Client: The target is a DUF1795 domain-containing protein from Winogradskyella, possibly just one domain of it. Its sequence is: MKKLIFLFVLTFSFIAFSQVNKLNFEDVKFDIEVDESIYIHKKENSYFTETQSSAMQFNLLPKSYGELKKRMLESQKESYKEEIEINDVKMLLMRTTQVNDDVEYTIAIYCKEINTNSTLVLNSFYKTEEEKIMKPLIEKAVLSAKLKE

My starting nanobody, numbered sequentially along its chain, is: QVQLVESGGGSVQAGGSLRLSCAASGNIFILFNMGWFRQGPGKEREGVASIRTAYDSTYYTDSVKGRFTISQDNAKNTIYLQMNSLKPEDTAMYFCAGAIFAFSSRLAPEEANYWGRGTQVTVSS

This is the structural model for those sequences.
């Protein structure tokens, strides 16, 4: 164990130097207020319920909010899509349903402006029958989300 | 519902090239991972290449490295697979897959939420 940790430190130093030479968008971190009594499992920008019947994942896209809104409005498929407002914060909401193992799930995608050239995107799913419980939790999370310094 | 539509399959001689495309037909979702799988005659389905769409980071299975290139057009929610130096063992039905979550540049088949119908690629000697 100690010898293996020492070797990993040397390897990480070389790997870390190589990673610093990349644009670091894939390592973006967020501060997010998540109900961790319900979303008890966390991996990076992902949050899961105990049974994984609901999950959330946050990403920063290098696209402006306006560009994503234009893409949403130009979509040809009839889907639930709208611009909404939560506590004076505008967001794009796109929703669909899918049945898996005879259970209906709602898939919900939220887009929130973070800065002029990038957008926070939340992809989420939950059992449709649990929407009254899960939707408020997801919306609180996306509303709270901001870039970590 | 999201529908993935593949195109660009066909027949070529060994050493030739093909370019596959996969577009989300009527798709308003943002898929955080997309990729290509293939299934050859009498073989199990295997991952070929994938891309973590937010970061443009890619994965390739070893047998296609240096020959195949995955790319994306973020504005069209479309991915491409440029297949060069094709070999008879590349003969397979190629399937597009997409996931609403990404955990790495590699798309695992159990992570895929959407699958295309497939496009046949045949490479003759």
């Amino acid at each position: 164990m100690k010898k293996l940790i020492f070797l990993f430190v040397l390897t990480f130093s070389f790997i870390a130097f190589s990673q610093v030479n990349k644009l670091n968008f894939e390592d973006v971190k967020f501060d997010i207020e998540v109900d961790e009594s319900i979303y008890i499992h966390k991996k990076e920008n992902s949050y899961f319920t105990e049974t994984q019947s609901s999950a959330m994942q946050f990403n920063l896209l290098p696209k402006s909010y306006g560009e994503l809104k234009k893409r949403m409005l130009e979509s040809q498929k009839e889907s639930y899509k709208e611009e909404i407002e939560i506590n004076d914060v505008k967001m794009l909401l796109m929703r669909t349903t899918q049945v898996n193992d005879d259970v209906e799930y709602t898939i919900a995608i939220y887009c929130k402006e973070i800065n002029t050239n990038s957008t926070l995107v939340l992809n989420s799913f939950y059992k449709t029958e649990e929407e009254k419980i899960m939707k408020p939790l997801i919306e609180k999370a996306v509303l709270s989300a901001k870039l970590k310094e | 519902q999201v529908q993935l539509v593949e195109s660009g399959g066909g027949s070529v001689q060994a050493g030739g090239s093909l370019r596959l495309s996969c577009a989300a037909s009527g798709n308003i979702f943002i898929l955080f991972n997309m990729g290509w799988f293939r299934q050859g005659p009498g073989k199990e389905r295997e991952g070929v290449a994938s891309i973590r769409t937010a970061y443009d980071s890619t994965y390739y299975t070893d047998s296609v490295k240096g020959r195949f290139t995955i790319s994306q057009d973020n504005a069209k929610n479309t991915i491409y697979l440029q297949m060069n130096s094709l070999k008879p063992e590349d003969t397979a039905m190629y399937f597009c897959a997409g996931a609403i979550f990404a955990f790495s540049s590699r798309l695992a088949p159990e992570e895929a939420n959407y699958w295309g119908r497939g496009t046949q690629v045949t490479v003759s000697s």

What is the site like?

Consultant: It is mostly a face of strands, mixing greasy target residues such as Phe48, Met94, Ile107 and Phe125 with polar Gln57, Asn59 and Asn123. Helical residues, including Phe25, Glu26 and Arg71, also contribute. All structures here are computed, and each change in binding reflects how a prediction rates the variant's interface, with nothing measured.

Client: The first step is F101L. In the binder's CDR3, Phe101 lies against the target's Phe48, Ala55, Met56, Gln57, Asn123 and Phe125.

Consultant: It ranks far worse, with no reliable pose. Leucine may fill too little of that space in this design, so the start remains the incumbent, our best so far.

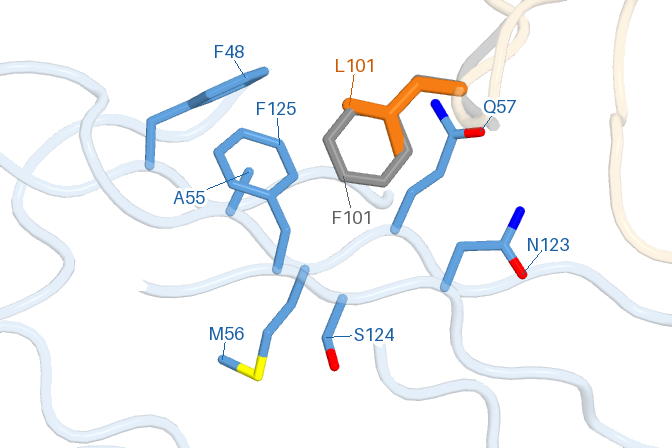
F101L near target Phe48, Gln57 and Phe125, with the old side chain gray, the new one orange and target residues blue. Dashes in these pictures mark polar contacts in a single prediction; the text follows the consensus of the predictions, so the two can differ.

Client: What about A102H/Y114L, both in CDR3? Ala102's backbone hydrogen-bonds to target Gln57, while Tyr114 grazes Gln98 and Ile107.

Consultant: The modelled interface deteriorates. His102 keeps the backbone bond and adds a bond to Asn59, while Leu114 just brushes Gln98. The pose shifts, costing binder Tyr55 its bond to Asn59 and Phe101 its contact with Phe48. Those losses may outweigh the gain, though neither swap can be singled out.

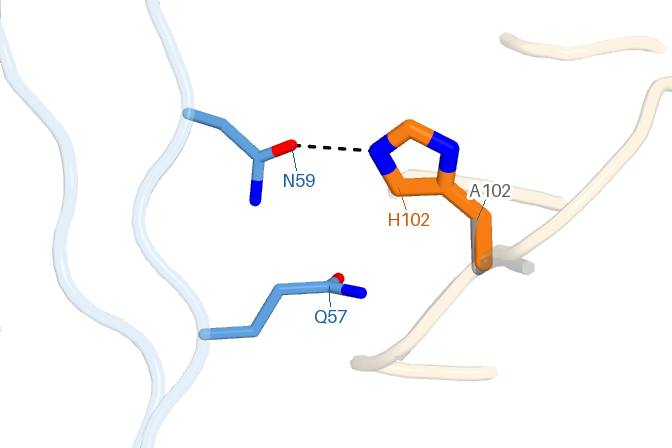
A102H with target Gln57 and Asn59.

Client: And A102G, at that same backbone link to Gln57?

Consultant: It ranks much worse, and no convincing pose emerges. Glycine can make the same bond, but its flexibility probably leaves the loop less ready to do so.

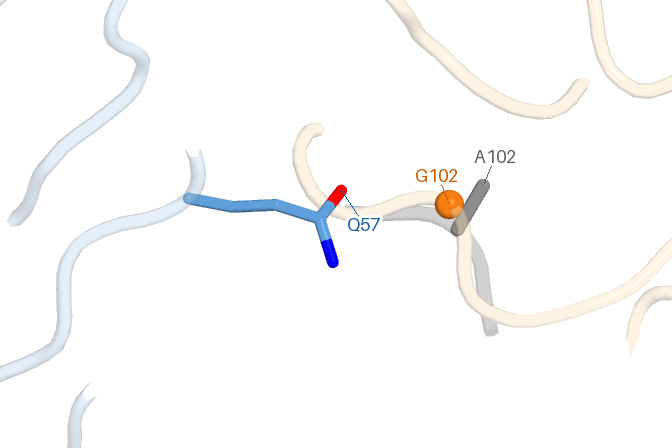
A102G laid onto the earlier pose, beside target Gln57.

Client: Take I30L/A102G. In CDR1, Ile30 rests on target Val121 and bonds through its backbone to Asn123; Ala102 bonds to Gln57.

Consultant: The modelled interface deteriorates sharply. In a shifted pose, Gly102 keeps its bond and binder Arg52 gains one to Asn59, but Leu30 only skims Leu61, Ile109 and Asn123. Glycine alone already costs heavily, so leucine's share is unclear.

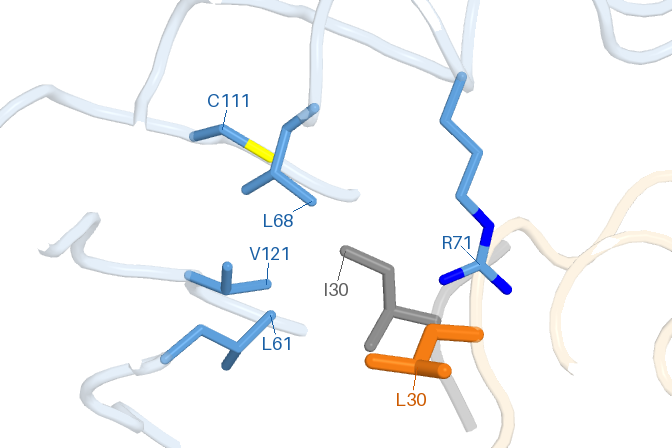
I30L among target Leu61, Leu68, Arg71 and Val121.

Client: How does G26A fare? This CDR1 glycine has only a glancing contact with target Ser75.

Consultant: The ranking is essentially unchanged, and the incumbent stays. The pose moves, leaving Ala26 loosely beside Lys77 and Glu78. Binder Ala24 and Asn27 form backbone bonds to those two, and Gln1 meets Qln98's side of the site, all without net benefit. This edge position seems to tolerate a methyl group.

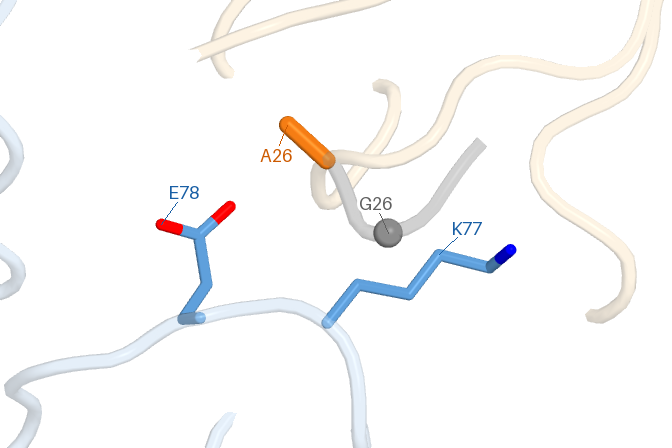
G26A near target Lys77 and Glu78, with the old binder laid onto the new pose.

Client: Next is Y55F/F103L. Tyr55, in CDR2, leans on target Phe25 and Glu26 and hydrogen-bonds to Asn59. Phe103, in CDR3, contacts Phe48.

Consultant: This pair ranks far worse and yields no dependable pose. One swap removes a hydroxyl and the other an aromatic ring, and either loss could be responsible.

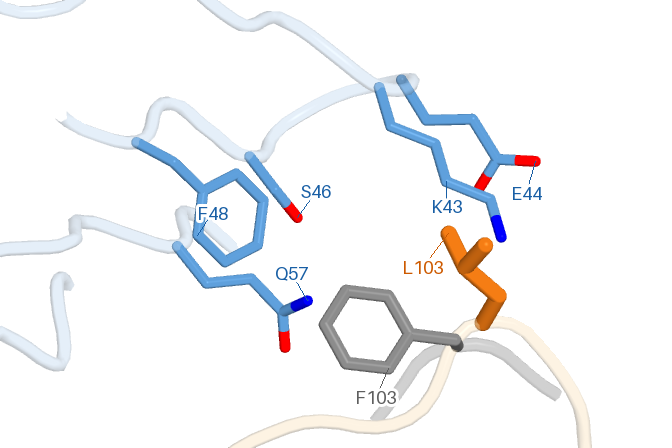
F103L laid onto the earlier pose, near target Lys43, Phe48 and Gln57.

Client: What of Y55A alone, at the tyrosine touching Phe25, Glu26 and Asn59?

Consultant: The modelled interface deteriorates badly. Ala55 scarcely reaches Phe25, the pose shifts, and binder Phe29 leaves target Met94. The tyrosine likely helps position the whole nanobody.

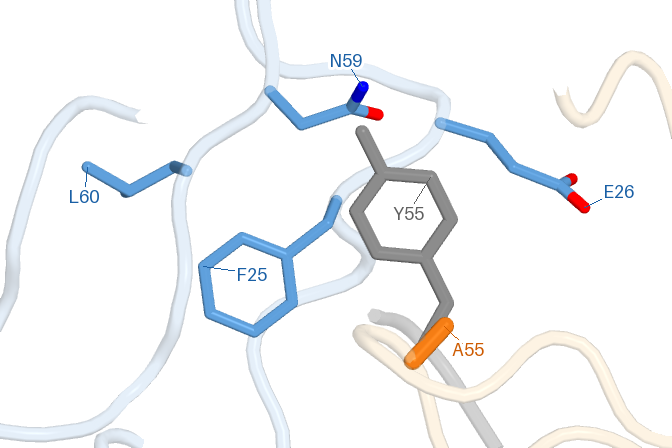
Y55A with target Phe25, Glu26 and Asn59.

Client: Consider Y55W/F101R, replacing that tyrosine and the ring lying against target Phe48 and Phe125.

Consultant: It ranks much worse, without a trustworthy pose. Tryptophan may be too bulky, or arginine's charge may suit the greasy patch poorly; this step cannot separate them.

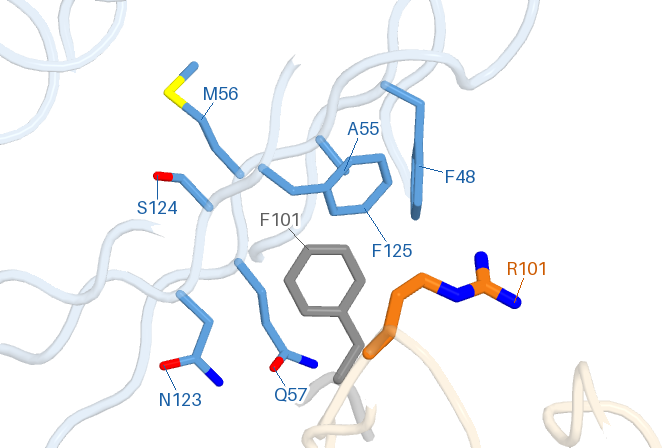
F101R near target Phe48, Gln57 and Phe125.

Client: And R52I/F103I? Arg52, in CDR2, lightly touches target Asn59, and Phe103 sits against Phe48.

Consultant: The variant ranks worse. It docks differently, with Ile52 on Tyr80 and Ile103 against Arg71, Met72 and Met94, its backbone bonding to Ser75 and Lys81. These are apparently a poorer substitute for the original arrangement.

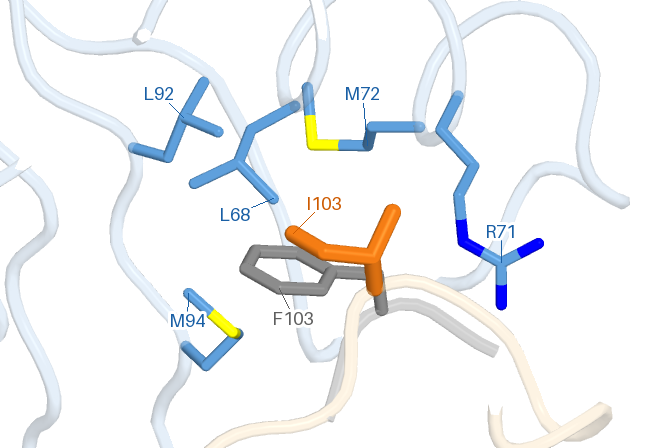
F103I near target Arg71, Met72 and Met94, with the old binder laid onto the new pose.

Client: Now Y114F, at the tyrosine grazing target Gln98 and Ile107.

Consultant: The modelled interface improves, making this the incumbent. Phe114 settles against Ile107, while binder Asn27 gains contact with Ser79 and Asn113 a backbone bond to Qln98. Shedding the hydroxyl plausibly lets the ring sit closer to a hydrophobic neighbour.

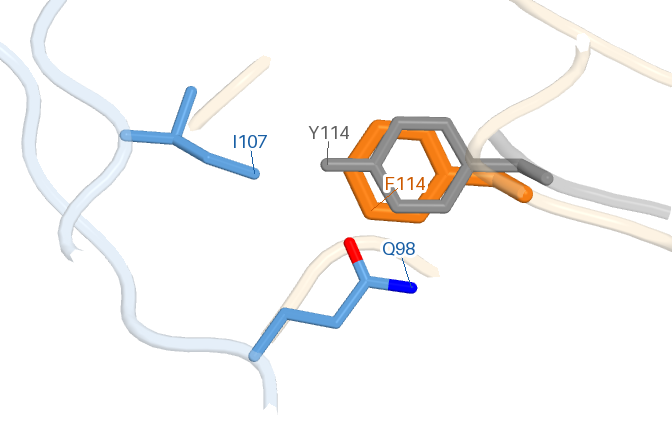
Y114F with target Gln98 and Ile107.

Client: On that design, what does F29Q/Y55R do? Phe29, in CDR1, covers target Met94, and Tyr55 engages Phe25, Glu26 and Asn59.

Consultant: It ranks far worse. In a displaced pose, Arg55 forms a salt bridge with Asp27, Gln29 merely brushes Leu61 and Arg71, and binder Ile100 loses Phe125. An exposed charge pair probably cannot repay the loss of two rings.

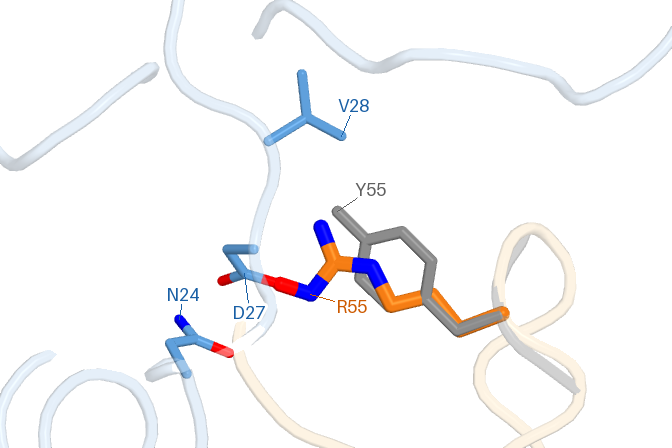
Y55R near target Asn24, Asp27 and Val28, with the old binder laid onto the new pose.

Client: How about I28T/A54S? In the incumbent, CDR1's Ile28 nestles against target Met94, Thr96 and Ile109, and CDR2's Ala54 meets Asn59.

Consultant: The modelled interface deteriorates. Thr28 finds no lasting partner, and Ser54 only skims Leu61. Both swaps add polarity, and lost hydrophobic contact is a likely cost.

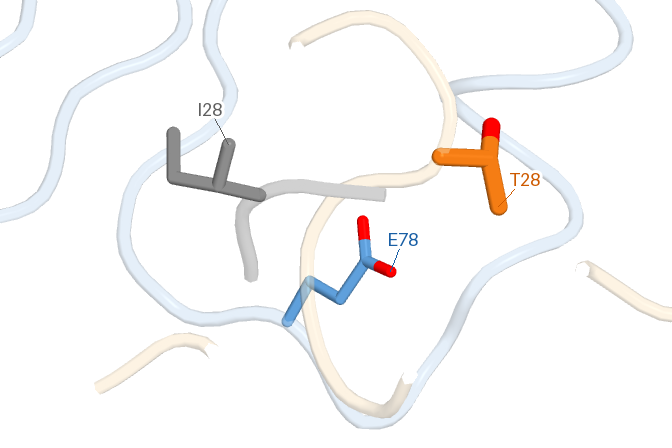
I28T near target Glu78, with the old binder laid onto the new pose.

Client: Then F103D, at the ring beside target Phe48?

Consultant: That ranks worse. Asp103 makes a salt bridge with Lys43 and a hydrogen bond to Gln57, but the pose shifts. Despite some new contacts elsewhere, binder Ile30 loses Val121 and its backbone bond to Asn123. Ring against ring seems the better fit here.

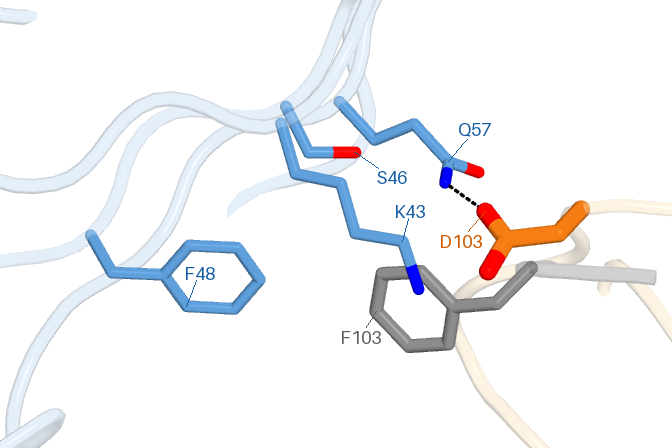
F103D with target Lys43, Phe48 and Gln57.

Client: What happens with Y55E, where tyrosine contacts target Phe25, Glu26 and Asn59?

Consultant: The modelled interface deteriorates. Glu55 still rests on Phe25 but loses the Asn59 bond. As the pose moves, the binder's first residues engage Gln98, while its Phe32 leaves Gln57. Glutamate appears to replace only part of the ring's contact, and target Glu26 may repel it.

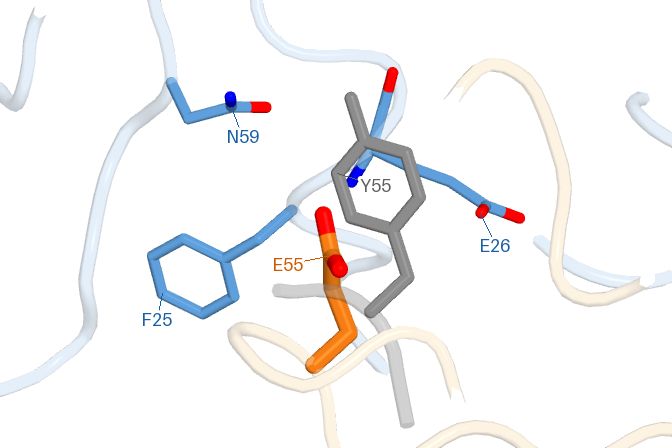
Y55E with target Phe25, Glu26 and Asn59.

Client: Next comes F32L/F101L. Phe32, in CDR1, touches target Gln57, Asn59, Val121 and Asn123. Phe101 now lies along Ala55 to Gln57 and Asn123 to Phe125.

Consultant: It ranks better and becomes the incumbent. Leu32 rests on Asn123, and Leu101 on Phe48 and Gln57. The pose adjusts: binder Phe29 gains Leu68 and a backbone bond to Asn123, and Val2 bonds to Gln98, though Asn27, Ile30 and Asn113 each give up a contact.

F101L alone ranks far worse on the starting design, so context matters. The two rings share target neighbours, and trimming both may let the loops reseat together. However, F32L is never tested alone, and Y114F is also present.

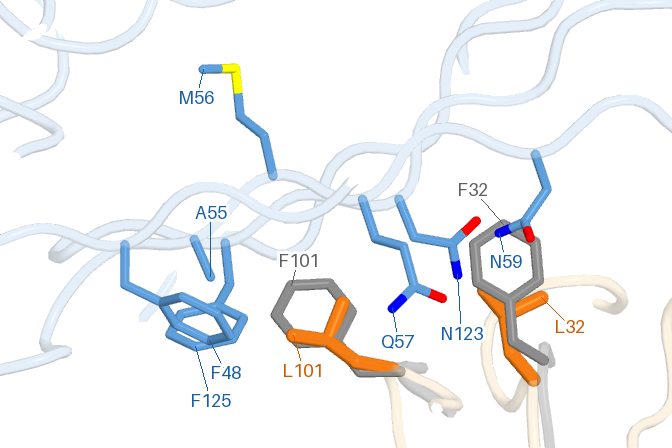
F32L/F101L near target Phe48, Gln57, Asn59 and Asn123.

Client: From there, what about L101Y, at the leucine against target Phe48 and Gln57?

Consultant: The modelled interface deteriorates steeply. Tyr101 meets Gln57 and Phe125 but misses Phe48. Binder Asn27 gains contact with Ser79, while Ile28 loses Arg71, Phe29 loses Leu68, and Val2 loses its Gln98 bond. The larger, more polar ring probably disturbs the new seating.

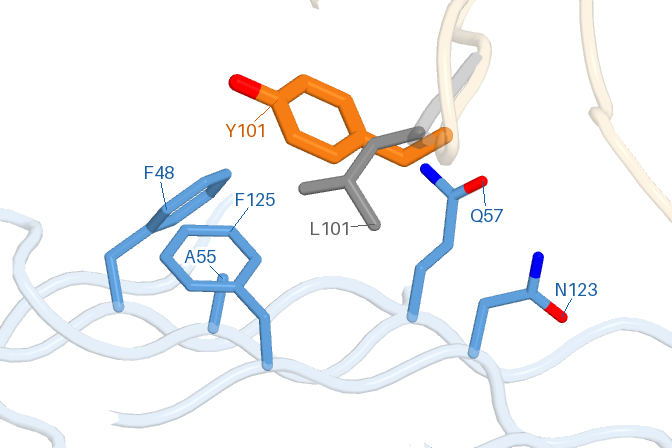
L101Y near target Phe48, Gln57 and Phe125.

Client: And R52N/F114T? Arg52 now has a salt bridge with target Glu26 and a hydrogen bond to Asn59, while Phe114 lies on Gln98.

Consultant: It ranks much worse, with no credible pose. Asparagine lacks arginine's charge and reach, and threonine offers little of the ring's surface. Either could explain the drop.

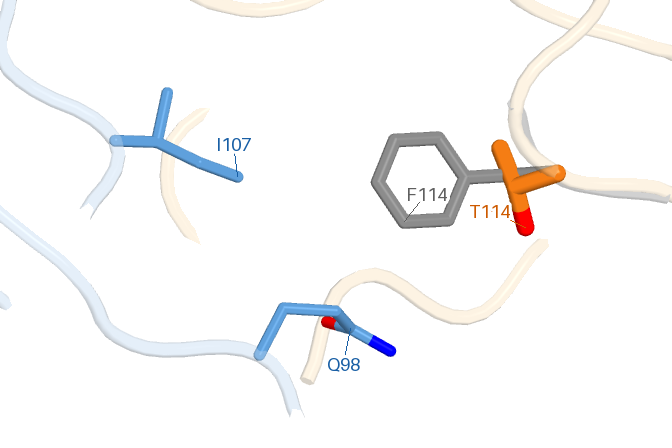
F114T laid onto the earlier pose, near target Gln98 and Ile107.

Client: Which design is best overall?

Consultant: The one carrying F32L/F101L/Y114F, which ranks far better than the start and has a confidently predicted interface. Its sequence is: QVQLVESGGGSVQAGGSLRLSCAASGNIFILLNMGWFRQGPGKEREGVASIRTAYDSTYYTDSVKGRFTISQDNAKNTIYLQMNSLKPEDTAMYFCAGAILAFSSRLAPEEANFWGRGTQVTVSS

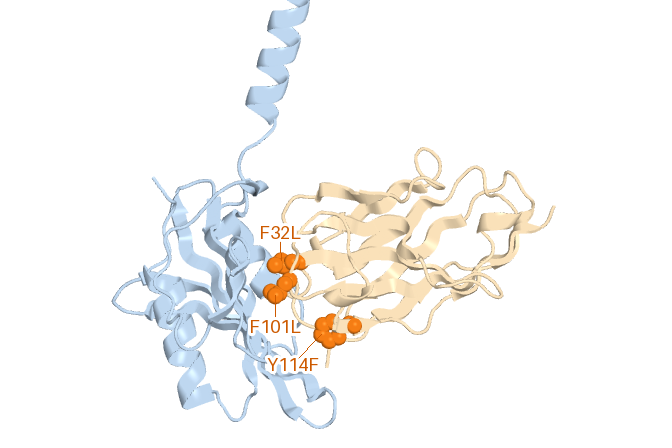
The final complex, with the target pale blue, the binder pale orange and side chains that differ from the start as orange spheres.

Client: So what does this target want from a binder?

Consultant: The predictions favor hydrophobic contact across the strands, secured by backbone bonds from binder Phe29, Ile30 and Ile100 to target Asn123, and from Ala102 to Gln57. They favor greasy CDR1 side chains at 28 to 30, facing the target's Arg71, Leu68, Met94 and Ile109. In CDR2, Tyr55 supplies both a ring for Phe25 and a bond to Asn59, while Arg52 pairs with Glu26. In CDR3, phenylalanine suits 103, against Phe48, and 114, near Gln98 and Ile107. Leucine suits 101 in the design that also has Leu32 and Phe114.

They argue against glycine at 102, replacing Tyr55, tyrosine at 101, and trading interface rings for charges, even when a salt bridge forms.